# Designing a nanobody against bacteriohemerythrin

Target, bacteriohemerythrin: MFKWKEEFSVNIKSIDEQHKELFKIGNSLYEIVSIKDGVDRYDEIVEILHKLMDYAEYHFDFEEKLLEENGFPYLKQHRRQHDSFIQKVRSIDERDIDEKQKTIGMDLIIFIANWIESHILKTDMEYKEYMNDKGVY

Starting nanobody (both chains numbered sequentially): QVQLQESGGGLVQAGGSLRLSCAGSGRTEDIFMMAWFRQAPGKEREFVSSILLRIGHAVYRDSVKGRFTIARDNAANAVYLQMNSLKPEDTAVYYCAARLSGSREYYWGQGTQVTVSS

Here is the predicted structure of the unmutated complex.
């Protein structure tokens, strides 16, 4: 779905802006995979997926450094979730996207959307109060 | 498998400009981000700027915003750092770095000296 909602805010301007950008790129991917005109858009779809994952890797590094600089006690678990997501999406991208462009492409996008949304609402929300108490907005 | 070569360092007076270059060679197709770091004597290496090669999204350390500009040339597998309004505190060895998709590790260049005299 990749639609920003107020409940996704962690009340940290830089992080919220990056989460919005993740949703924007994800929506572009959703839109191109959703076209049902029989045209092969494999190369275009792969390019947008790579942009999304590049931005995700950047965002995760930014977020982790911000948490580390402020002593967030559960950083290791946070990193592990980030690593697991990147590994899973990158491995699927490398193996199967060419063979299953339309059907698996939508399944991958649903997985990415659900993961990002759940991660923000559950895992990223864990640092909201801690970081705001440290004066990080 | 990735080699990075910096150039463009040197001595410049405060207020002057320099343009650093970094060219990548080897297996460059997996590089998603290139960056500049710097290290002054007796200090830790610090982030200066980065760019996502596919998107063109650039990030800057606060102390260099408005003075430094990072740019990419994907056809040349290269990035540039235009440094304007240089200050003595910008004196450092500047390192080019690259990240490959799916890895937190950087590949590093050998560094280029930038010296800003007052």
């Amino acid at each position: 779905m990749f639609k920003w909602k107020e409940e996704f805010s962690v009340n940290i301007k830089s992080i919220d802006e990056q989460h919005k950008e993740l949703f924007k790129i994800g929506n572009s991917l959703y839109e191109i995979v959703s076209i049902k005109d029989g045209v092969d858009r494999y190369d275009e779809i792969v390019e947008i997926l790579h942009k999304l994952m590049d931005y995700a890797e950047y965002h995760f590094d930014f977020e982790e450094k911000l948490l580390e600089e402020n002593g967030f006690p559960y950083l290791k678990q946070h990193r592990r979730q980030h690593d697991s997501f990147i590994q899973k999406v990158r491995s699927i991208d490398e193996r199967d996207i060419d063979e299953k462009q339309k059907t698996i492409g939508m399944d991958l996008i649903i997985f990415i959307a659900n993961w990002i949304e759940s991660h923000i609402l559950k895992t990223d929300m864990e640092y909201k109060e801690y970081m705001n108490d440290k004066g990080v907005y | 498998q990735v080699q990075l070569q910096e150039s463009g360092g040197g001595l410049v007076q405060a207020g002057g400009s320099l343009r650093l270059s970094c060219a990548g060679s080897g297996r460059t197709e997996d590089i998603f981000m290139m960056a500049w770091f710097r290290q002054a004597p007796g200090k830790e290496r610090e982030f200066v700027s980065s760019i996502l090669l596919r998107i063109g999204h650039a990030v800057y350390r606060d102390s260099v915003k408005g003075r430094f500009t990072i740019a990419r040339d994907n056809a040349a597998n290269a990035v540039y750092l235009q440094m304007n309004s240089l200050k003595p505190e910008d004196t450092a060895v500047y390192y080019c770095a690259a990240r490959l998709s799916g890895s937190r590790e950087y590949y590093w260049g050998q560094g280029t000296q930038v010296t800003v005299s007052s």

Nothing here is measured in a lab: the structures are computed, and each effect is judged from the predicted interface.

## 1. Leu52 to Met, Gly102 to Val, Arg104 to Val

The nanobody's Leu52, in CDR2, rests on target Tyr55 and Tyr58. In CDR3, Gly102's backbone hydrogen-bonds to target Glu57, and Arg104 forms salt bridges with target Glu64 and Asp83. Predicted affinity falls sharply, leaving no reliable binding pose. Valine cannot form those salt bridges, though any of the changes could contribute.

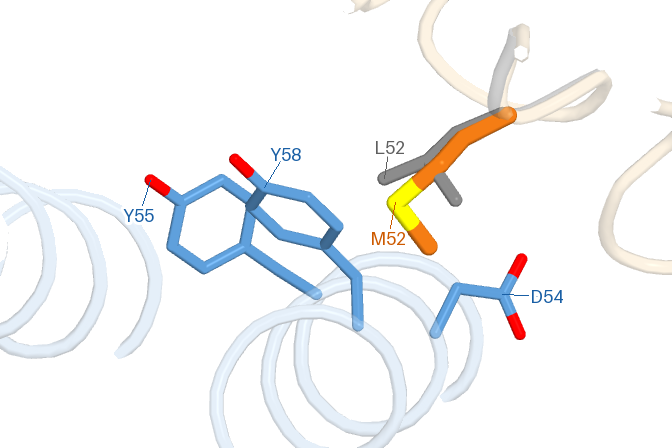
Leu52 to Met, overlaid on the earlier pose near target Asp54, Tyr55 and Tyr58, with the old side chain gray, the new orange and target residues blue. Only one of the repeated predictions is pictured each time, with dashes for its possible hydrogen bonds; only those that persist from model to model count as bonds in the text.

## 2. Phe32 to Gly, Arg99 to Lys

Phe32, in CDR1, lies against target Asp54 and Glu57; Arg99, in CDR3, grazes target Glu57 and Asp61. The variant is predicted to bind much more weakly, and its placement is uncertain. Glycine may leave a gap, and lysine keeps the charge with less reach.

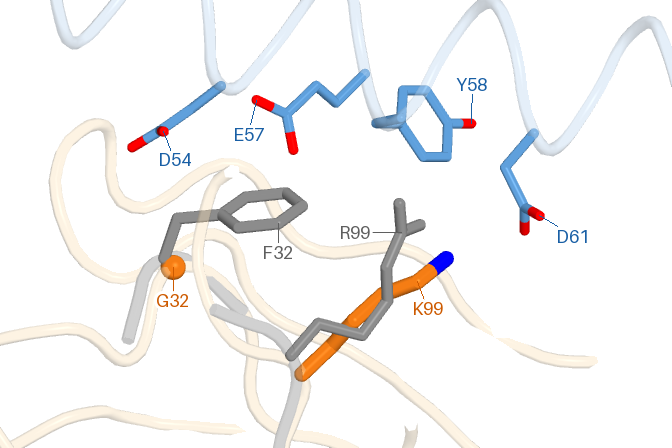
Phe32 to Gly and Arg99 to Lys, with target Asp54, Glu57 and Asp61.

## 3. Leu100 to Ile, Ser101 to Asn, Arg104 to Leu

In CDR3, Leu100 brushes target Glu57, Ser101 skims target Asp54, Glu57 and Arg90, and Arg104 holds its salt bridges. Predicted affinity is far lower. No dependable pose emerges, and losing Arg104's charge is again a plausible cause.

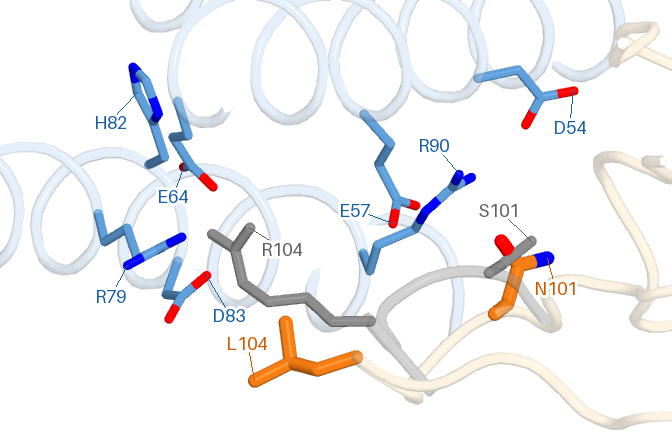
Ser101 to Asn and Arg104 to Leu, overlaid on the earlier pose near target Asp54, Glu64 and Asp83.

## 4. Leu52 to Trp, Ser103 to Thr

Leu52 sits against the two target tyrosines, while CDR3's Ser103 hardly meets target Glu57. The pair brings a steep fall in predicted affinity, with no settled pose. Tryptophan may be too bulky here.

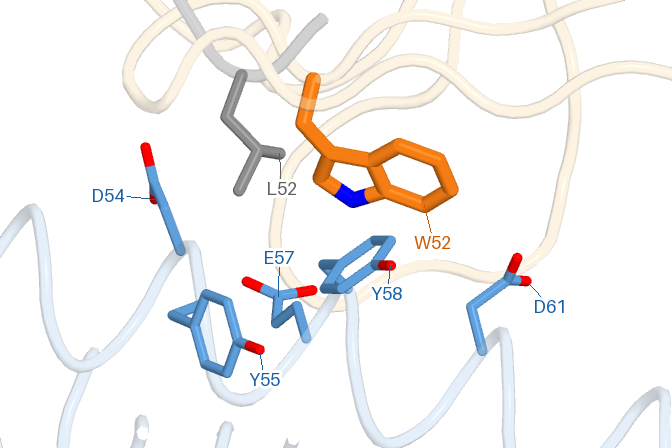
Leu52 to Trp, with target Tyr55 and Tyr58.

## 5. Glu29 to Ser, Phe32 to Leu, Ser101 to Arg

CDR1's Glu29 has no lasting target contact, Phe32 covers target Asp54 and Glu57, and Ser101 touches only lightly. Predicted affinity rises, and this variant becomes the current lead.

Leu32 keeps phenylalanine's contacts, and Ser29 stays clear. Arg101 gains a salt bridge to target Asp54, despite the like charge of target Arg90 nearby. That bridge probably helps, as might removing a negative charge from a binder facing an acidic surface, but neither change is isolated.

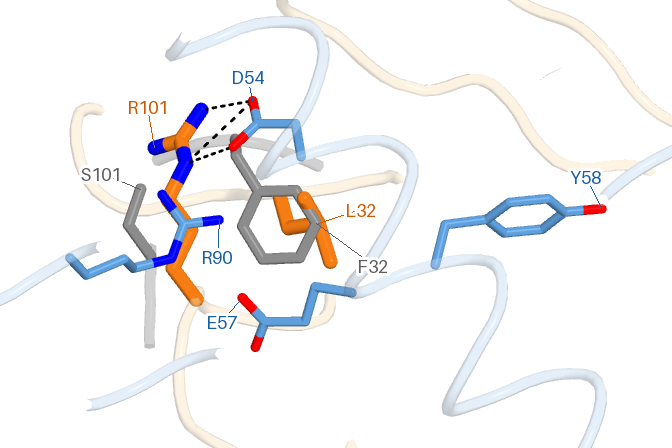
Phe32 to Leu and Ser101 to Arg, with target Asp54, Glu57 and Arg90.

## 6. Arg54 to Tyr, Arg99 to Gly, Gly102 to Pro

In the current lead, CDR2's Arg54 lies along target His50 and Lys51 and pairs with target Asp54. Arg99 now forms a salt bridge with target Asp61, and Gly102 bonds to target Glu57. Predicted affinity is much lower, and the pose is unresolved. Two positive charges disappear, and proline, which lacks a backbone NH, may also distort the loop.

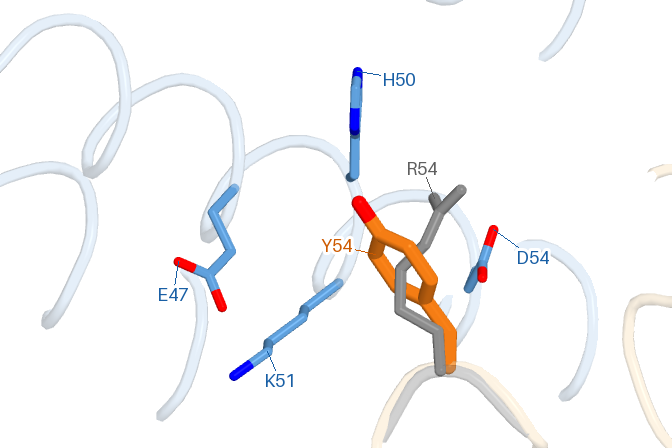
Arg54 to Tyr, overlaid on the earlier pose near target His50, Lys51 and Asp54.

## 7. Leu32 to Pro, Arg54 to Gly

Leu32 touches target Asp54 and Glu57, and the nanobody's Arg54 bridges to that same aspartate. Predicted affinity is about unchanged, so the current lead stays.

Pro32 retains only the aspartate contact, and Gly54 has no stable partner. The nanobody shifts, bringing its Met33, Phe37 and Phe47 onto target Tyr58, Lys65 and Phe62, respectively. These contacts may offset the losses.

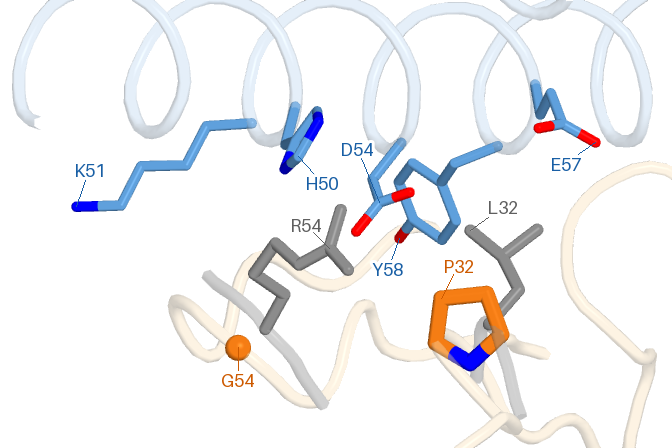
Leu32 to Pro and Arg54 to Gly, with target His50, Asp54 and Glu57.

## 8. Met33 to Ile, Arg99 to Tyr

CDR1's Met33 just reaches target Tyr58, and Arg99 pairs with target Asp61. Much weaker binding is predicted, without a trustworthy pose. Neutral tyrosine cannot replace the salt bridge, which may explain the loss.

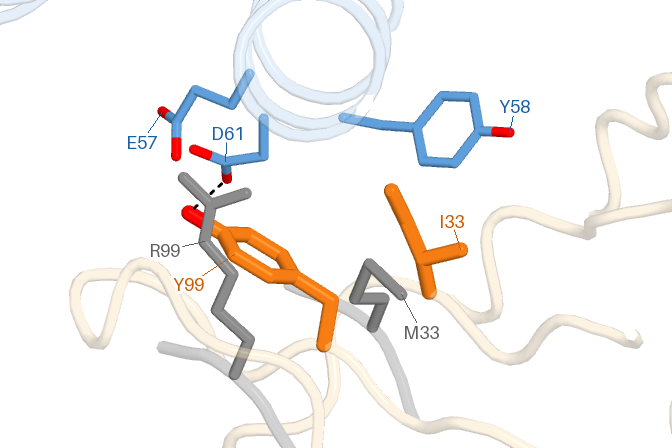
Met33 to Ile and Arg99 to Tyr, with target Tyr58 and Asp61.

## 9. Arg99 to Ser, Leu100 to Tyr, Arg104 to Tyr

The two arginines engage target Asp61, Glu64 and Asp83, while Leu100 grazes target Glu57. Predicted affinity falls a long way. The model cannot place the variant reliably, probably because these acids lose their positive partners.

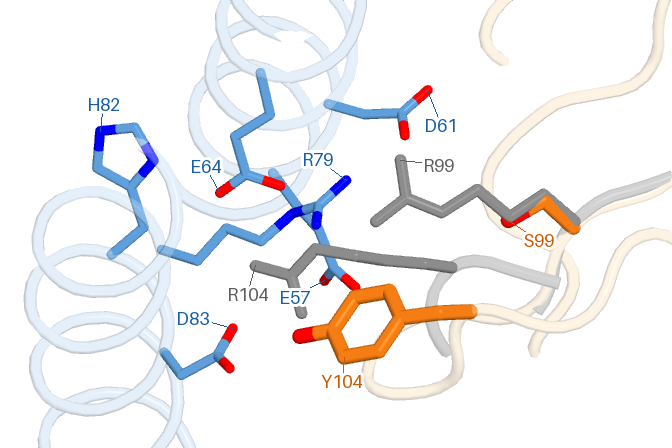
Arg99 to Ser and Arg104 to Tyr, overlaid on the earlier pose near target Asp61, Glu64 and Asp83.

## 10. Leu32 to Met, Arg99 to Asn, Arg104 to Tyr

Leu32 leans on target Asp54 and Glu57, and the same arginines supply their salt bridges. This variant is predicted to bind far more weakly, in no definite orientation. Asparagine and tyrosine can donate hydrogen bonds, but polarity seems a poor substitute for charge.

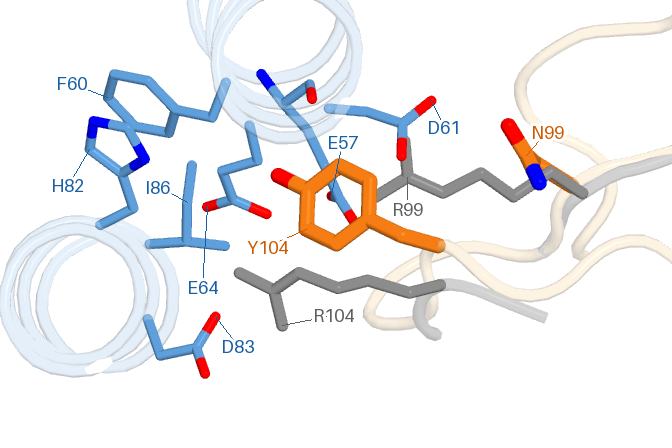
Arg99 to Asn and Arg104 to Tyr, overlaid on the earlier pose near target Asp61, Glu64 and Asp83.

## 11. Ile55 to Val, Gly102 to Ser

CDR2's Ile55 contacts target Lys51 and Tyr55, and Gly102 makes its backbone hydrogen bond. Predicted affinity drops steeply, and no clear pose remains. The contacts do not explain so large an effect from such small changes.

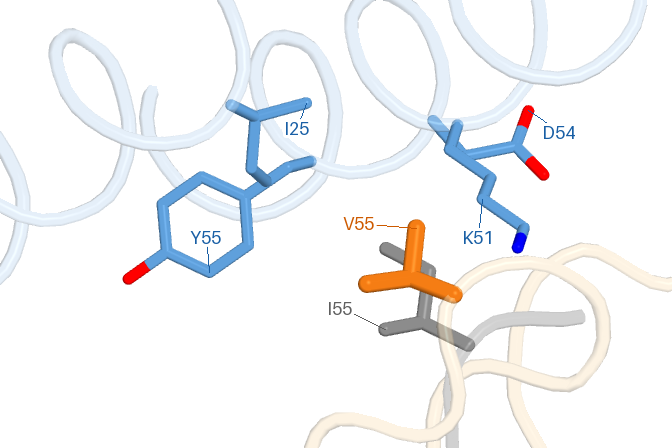
Ile55 to Val, with target Lys51 and Tyr55.

## 12. Leu32 to Lys, Arg104 to His

Leu32 meets target Asp54 and Glu57; Arg104 lies against target Arg79 while bridging to target Glu64 and Asp83. Predicted affinity is far lower, and the binding geometry is uncertain. Histidine, shorter and mostly neutral, probably cannot span both acids, though Lys32 may share responsibility.

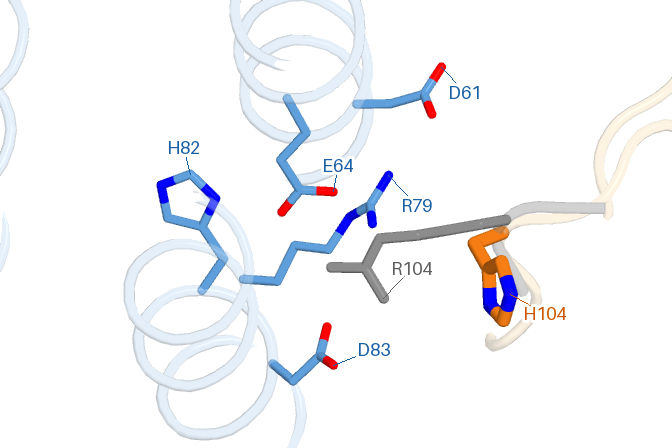
Arg104 to His, overlaid on the earlier pose near target Glu64, Arg79 and Asp83.

## 13. His57 to Trp, Val59 to Leu

In CDR2, His57 rests on target Tyr55, and Val59 lightly touches target Tyr58. The variant is predicted to bind more weakly.

Yet Trp57 reaches target Gln18, Tyr55 and Tyr58, Leu59 meets target Tyr58 and Phe62, and the nanobody's Ser50 gains a hydrogen bond to target Tyr58. These gains leave the result unexplained: a larger footprint need not mean a better fit.

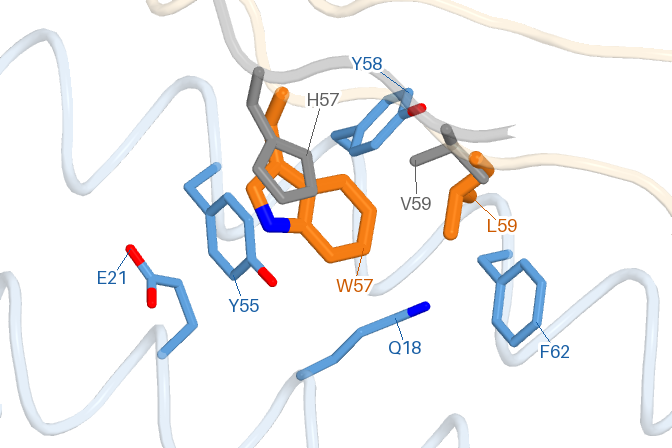
His57 to Trp and Val59 to Leu, with target Gln18, Tyr55, Tyr58 and Phe62.

## 14. Arg101 to Trp, Arg104 to Asn

Arg101 pairs with target Asp54, and Arg104 with target Glu64 and Asp83; each also sits near a target arginine. Predicted affinity falls heavily, with no credible pose. Any relief from repulsion appears outweighed by the lost salt bridges.

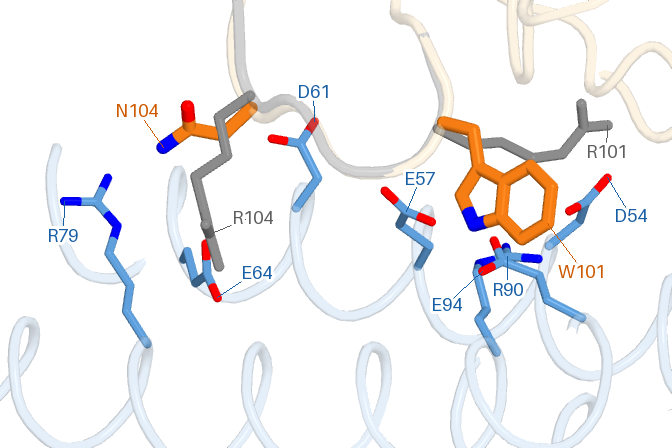
Arg101 to Trp and Arg104 to Asn, overlaid on the earlier pose near target Asp54, Glu64, Arg79 and Arg90.

## 15. Leu52 to Ala, His57 to Lys

Both old residues touch target Tyr55, and Leu52 also covers target Tyr58. The variant is predicted to bind more tightly and becomes the current lead, keeping the changes from variant 5.

Ala52 only grazes target Tyr58, while Lys57 lies along both tyrosines. The nanobody's Arg54 gains a salt bridge to target Glu47, and its Met33 and Phe47 meet target Asp61 and Lys65. Some packing is lost, notably on target Lys51. Alanine may let CDR2 settle, and lysine's long, charged chain suits aromatic rings, but their contributions cannot be separated.

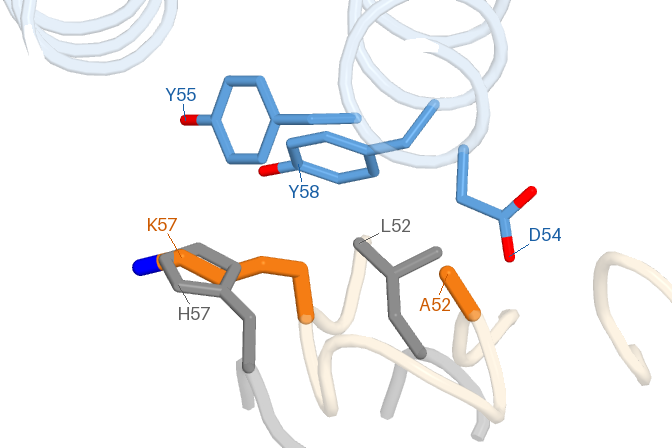
Leu52 to Ala and His57 to Lys, with target Tyr55 and Tyr58.

## 16. Gly102 to Phe, Ser103 to Arg

Gly102 bonds to target Glu57, which Ser103 only brushes. Predicted affinity is lower.

Phe102 keeps the backbone bond and reaches target Met53, Ile86 and Arg90. However, Arg103 lands near the positive Arg90, and the nanobody's Arg101 and Arg104 lose their packing on target Arg90 and Arg79. Repulsion or a disturbed loop could be responsible.

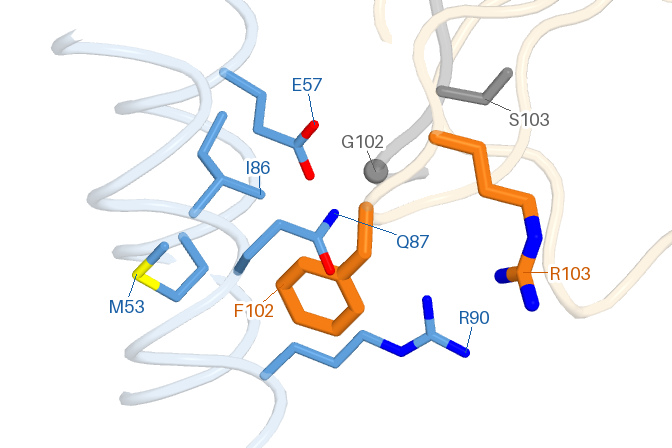
Gly102 to Phe and Ser103 to Arg, with target Met53, Glu57, Ile86 and Arg90.

## 17. Leu32 to Tyr, Gly102 to Asn

Leu32 and Gly102 both contact target Glu57, and Leu32 also touches target Asp54. Far weaker binding is predicted, and the pose becomes doubtful. Since the similar phenylalanine fits at position 32 in the starting design, suspicion leans toward the loss of glycine's flexibility.

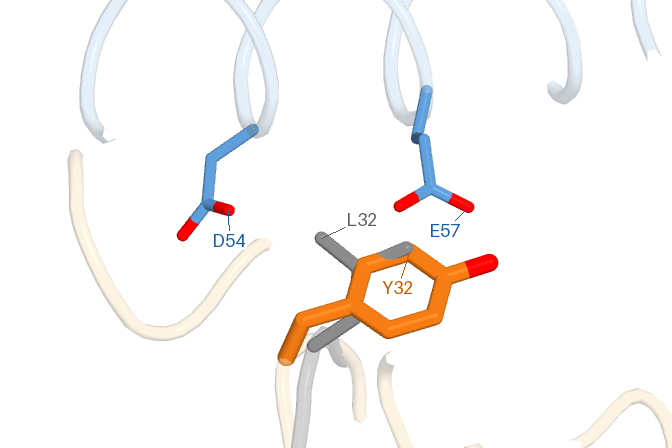
Leu32 to Tyr, overlaid on the earlier pose near target Asp54 and Glu57.

## 18. Ala52 to Arg, Arg54 to Tyr, Gly102 to Arg

Ala52 skims target Tyr58, Arg54 bridges to target Glu47 and Asp54, and Gly102 bonds to target Glu57. Predicted affinity falls sharply.

Arg52 pairs with target Asp54 and Asp61, Tyr54 hydrogen-bonds to target His50, and Arg102 pairs with target Asp61, Glu64 and Asp83. But the nanobody shifts: Met33 and Phe47 lose their contacts, and Lys57 leaves target Tyr55. The new salt bridges may come at the expense of overall fit.

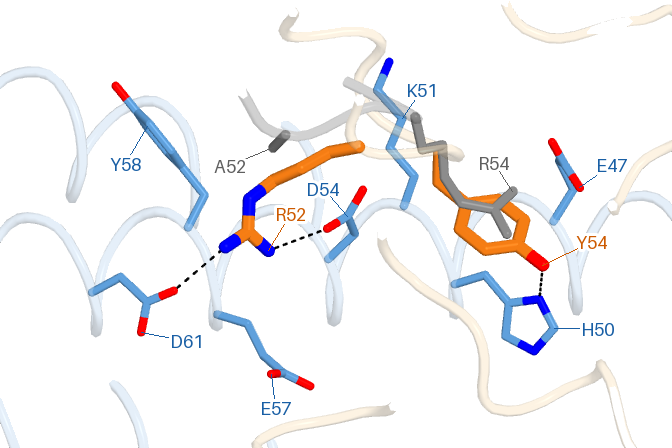
Ala52 to Arg and Arg54 to Tyr, with target Glu47, His50, Asp54 and Asp61.

## What this target wants

The best design is variant 15, carrying Glu29 to Ser, Phe32 to Leu, Leu52 to Ala, His57 to Lys and Ser101 to Arg. It has a confidently modelled interface and is predicted to bind much more tightly than the start.

Final nanobody: QVQLQESGGGLVQAGGSLRLSCAGSGRTSDILMMAWFRQAPGKEREFVSSIALRIGKAVYRDSVKGRFTIARDNAANAVYLQMNSLKPEDTAVYYCAARLRGSREYYWGQGTQVTVSS

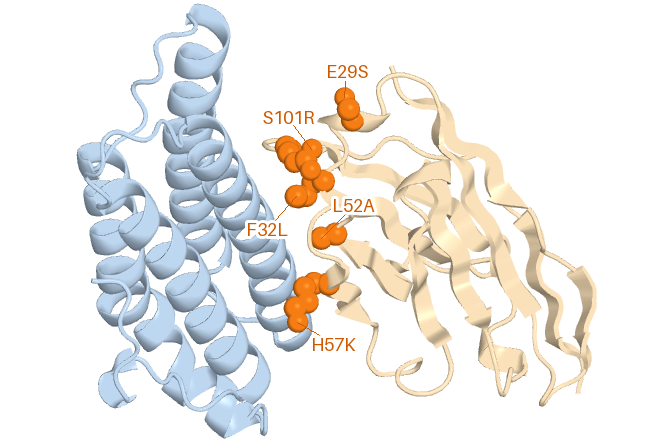
The final complex, with the target pale blue, the nanobody pale orange and side chains that differ from the start as orange spheres.

The predictions favor well-placed arginines facing the target's acidic helices. In CDR3, Arg99 pairs with target Glu57 and Asp61, Arg101 with target Asp54, and Arg104 with target Glu64 and Asp83. Every variant replacing Arg99 or Arg104 has much lower predicted affinity, though neither is changed alone. CDR2's Arg54 pairs with target Glu47 and Asp54, but appears more dispensable.

For packing, the predictions favor a small residue at nanobody position 52, with Ile55, Lys57 and Val59 covering the target's aromatic patch of Tyr55, Tyr58 and Phe62. The nanobody's Leu32, Met33 and framework Phe47 add nonpolar side chains against target Asp54, Glu57, Asp61 and Lys65.

They also favor keeping Gly102, whose backbone bonds to target Glu57. They argue against bulk at nanobody positions 52 and 102, against further positive charge at 103 near target Arg90, and against adding contacts at the cost of the existing fit.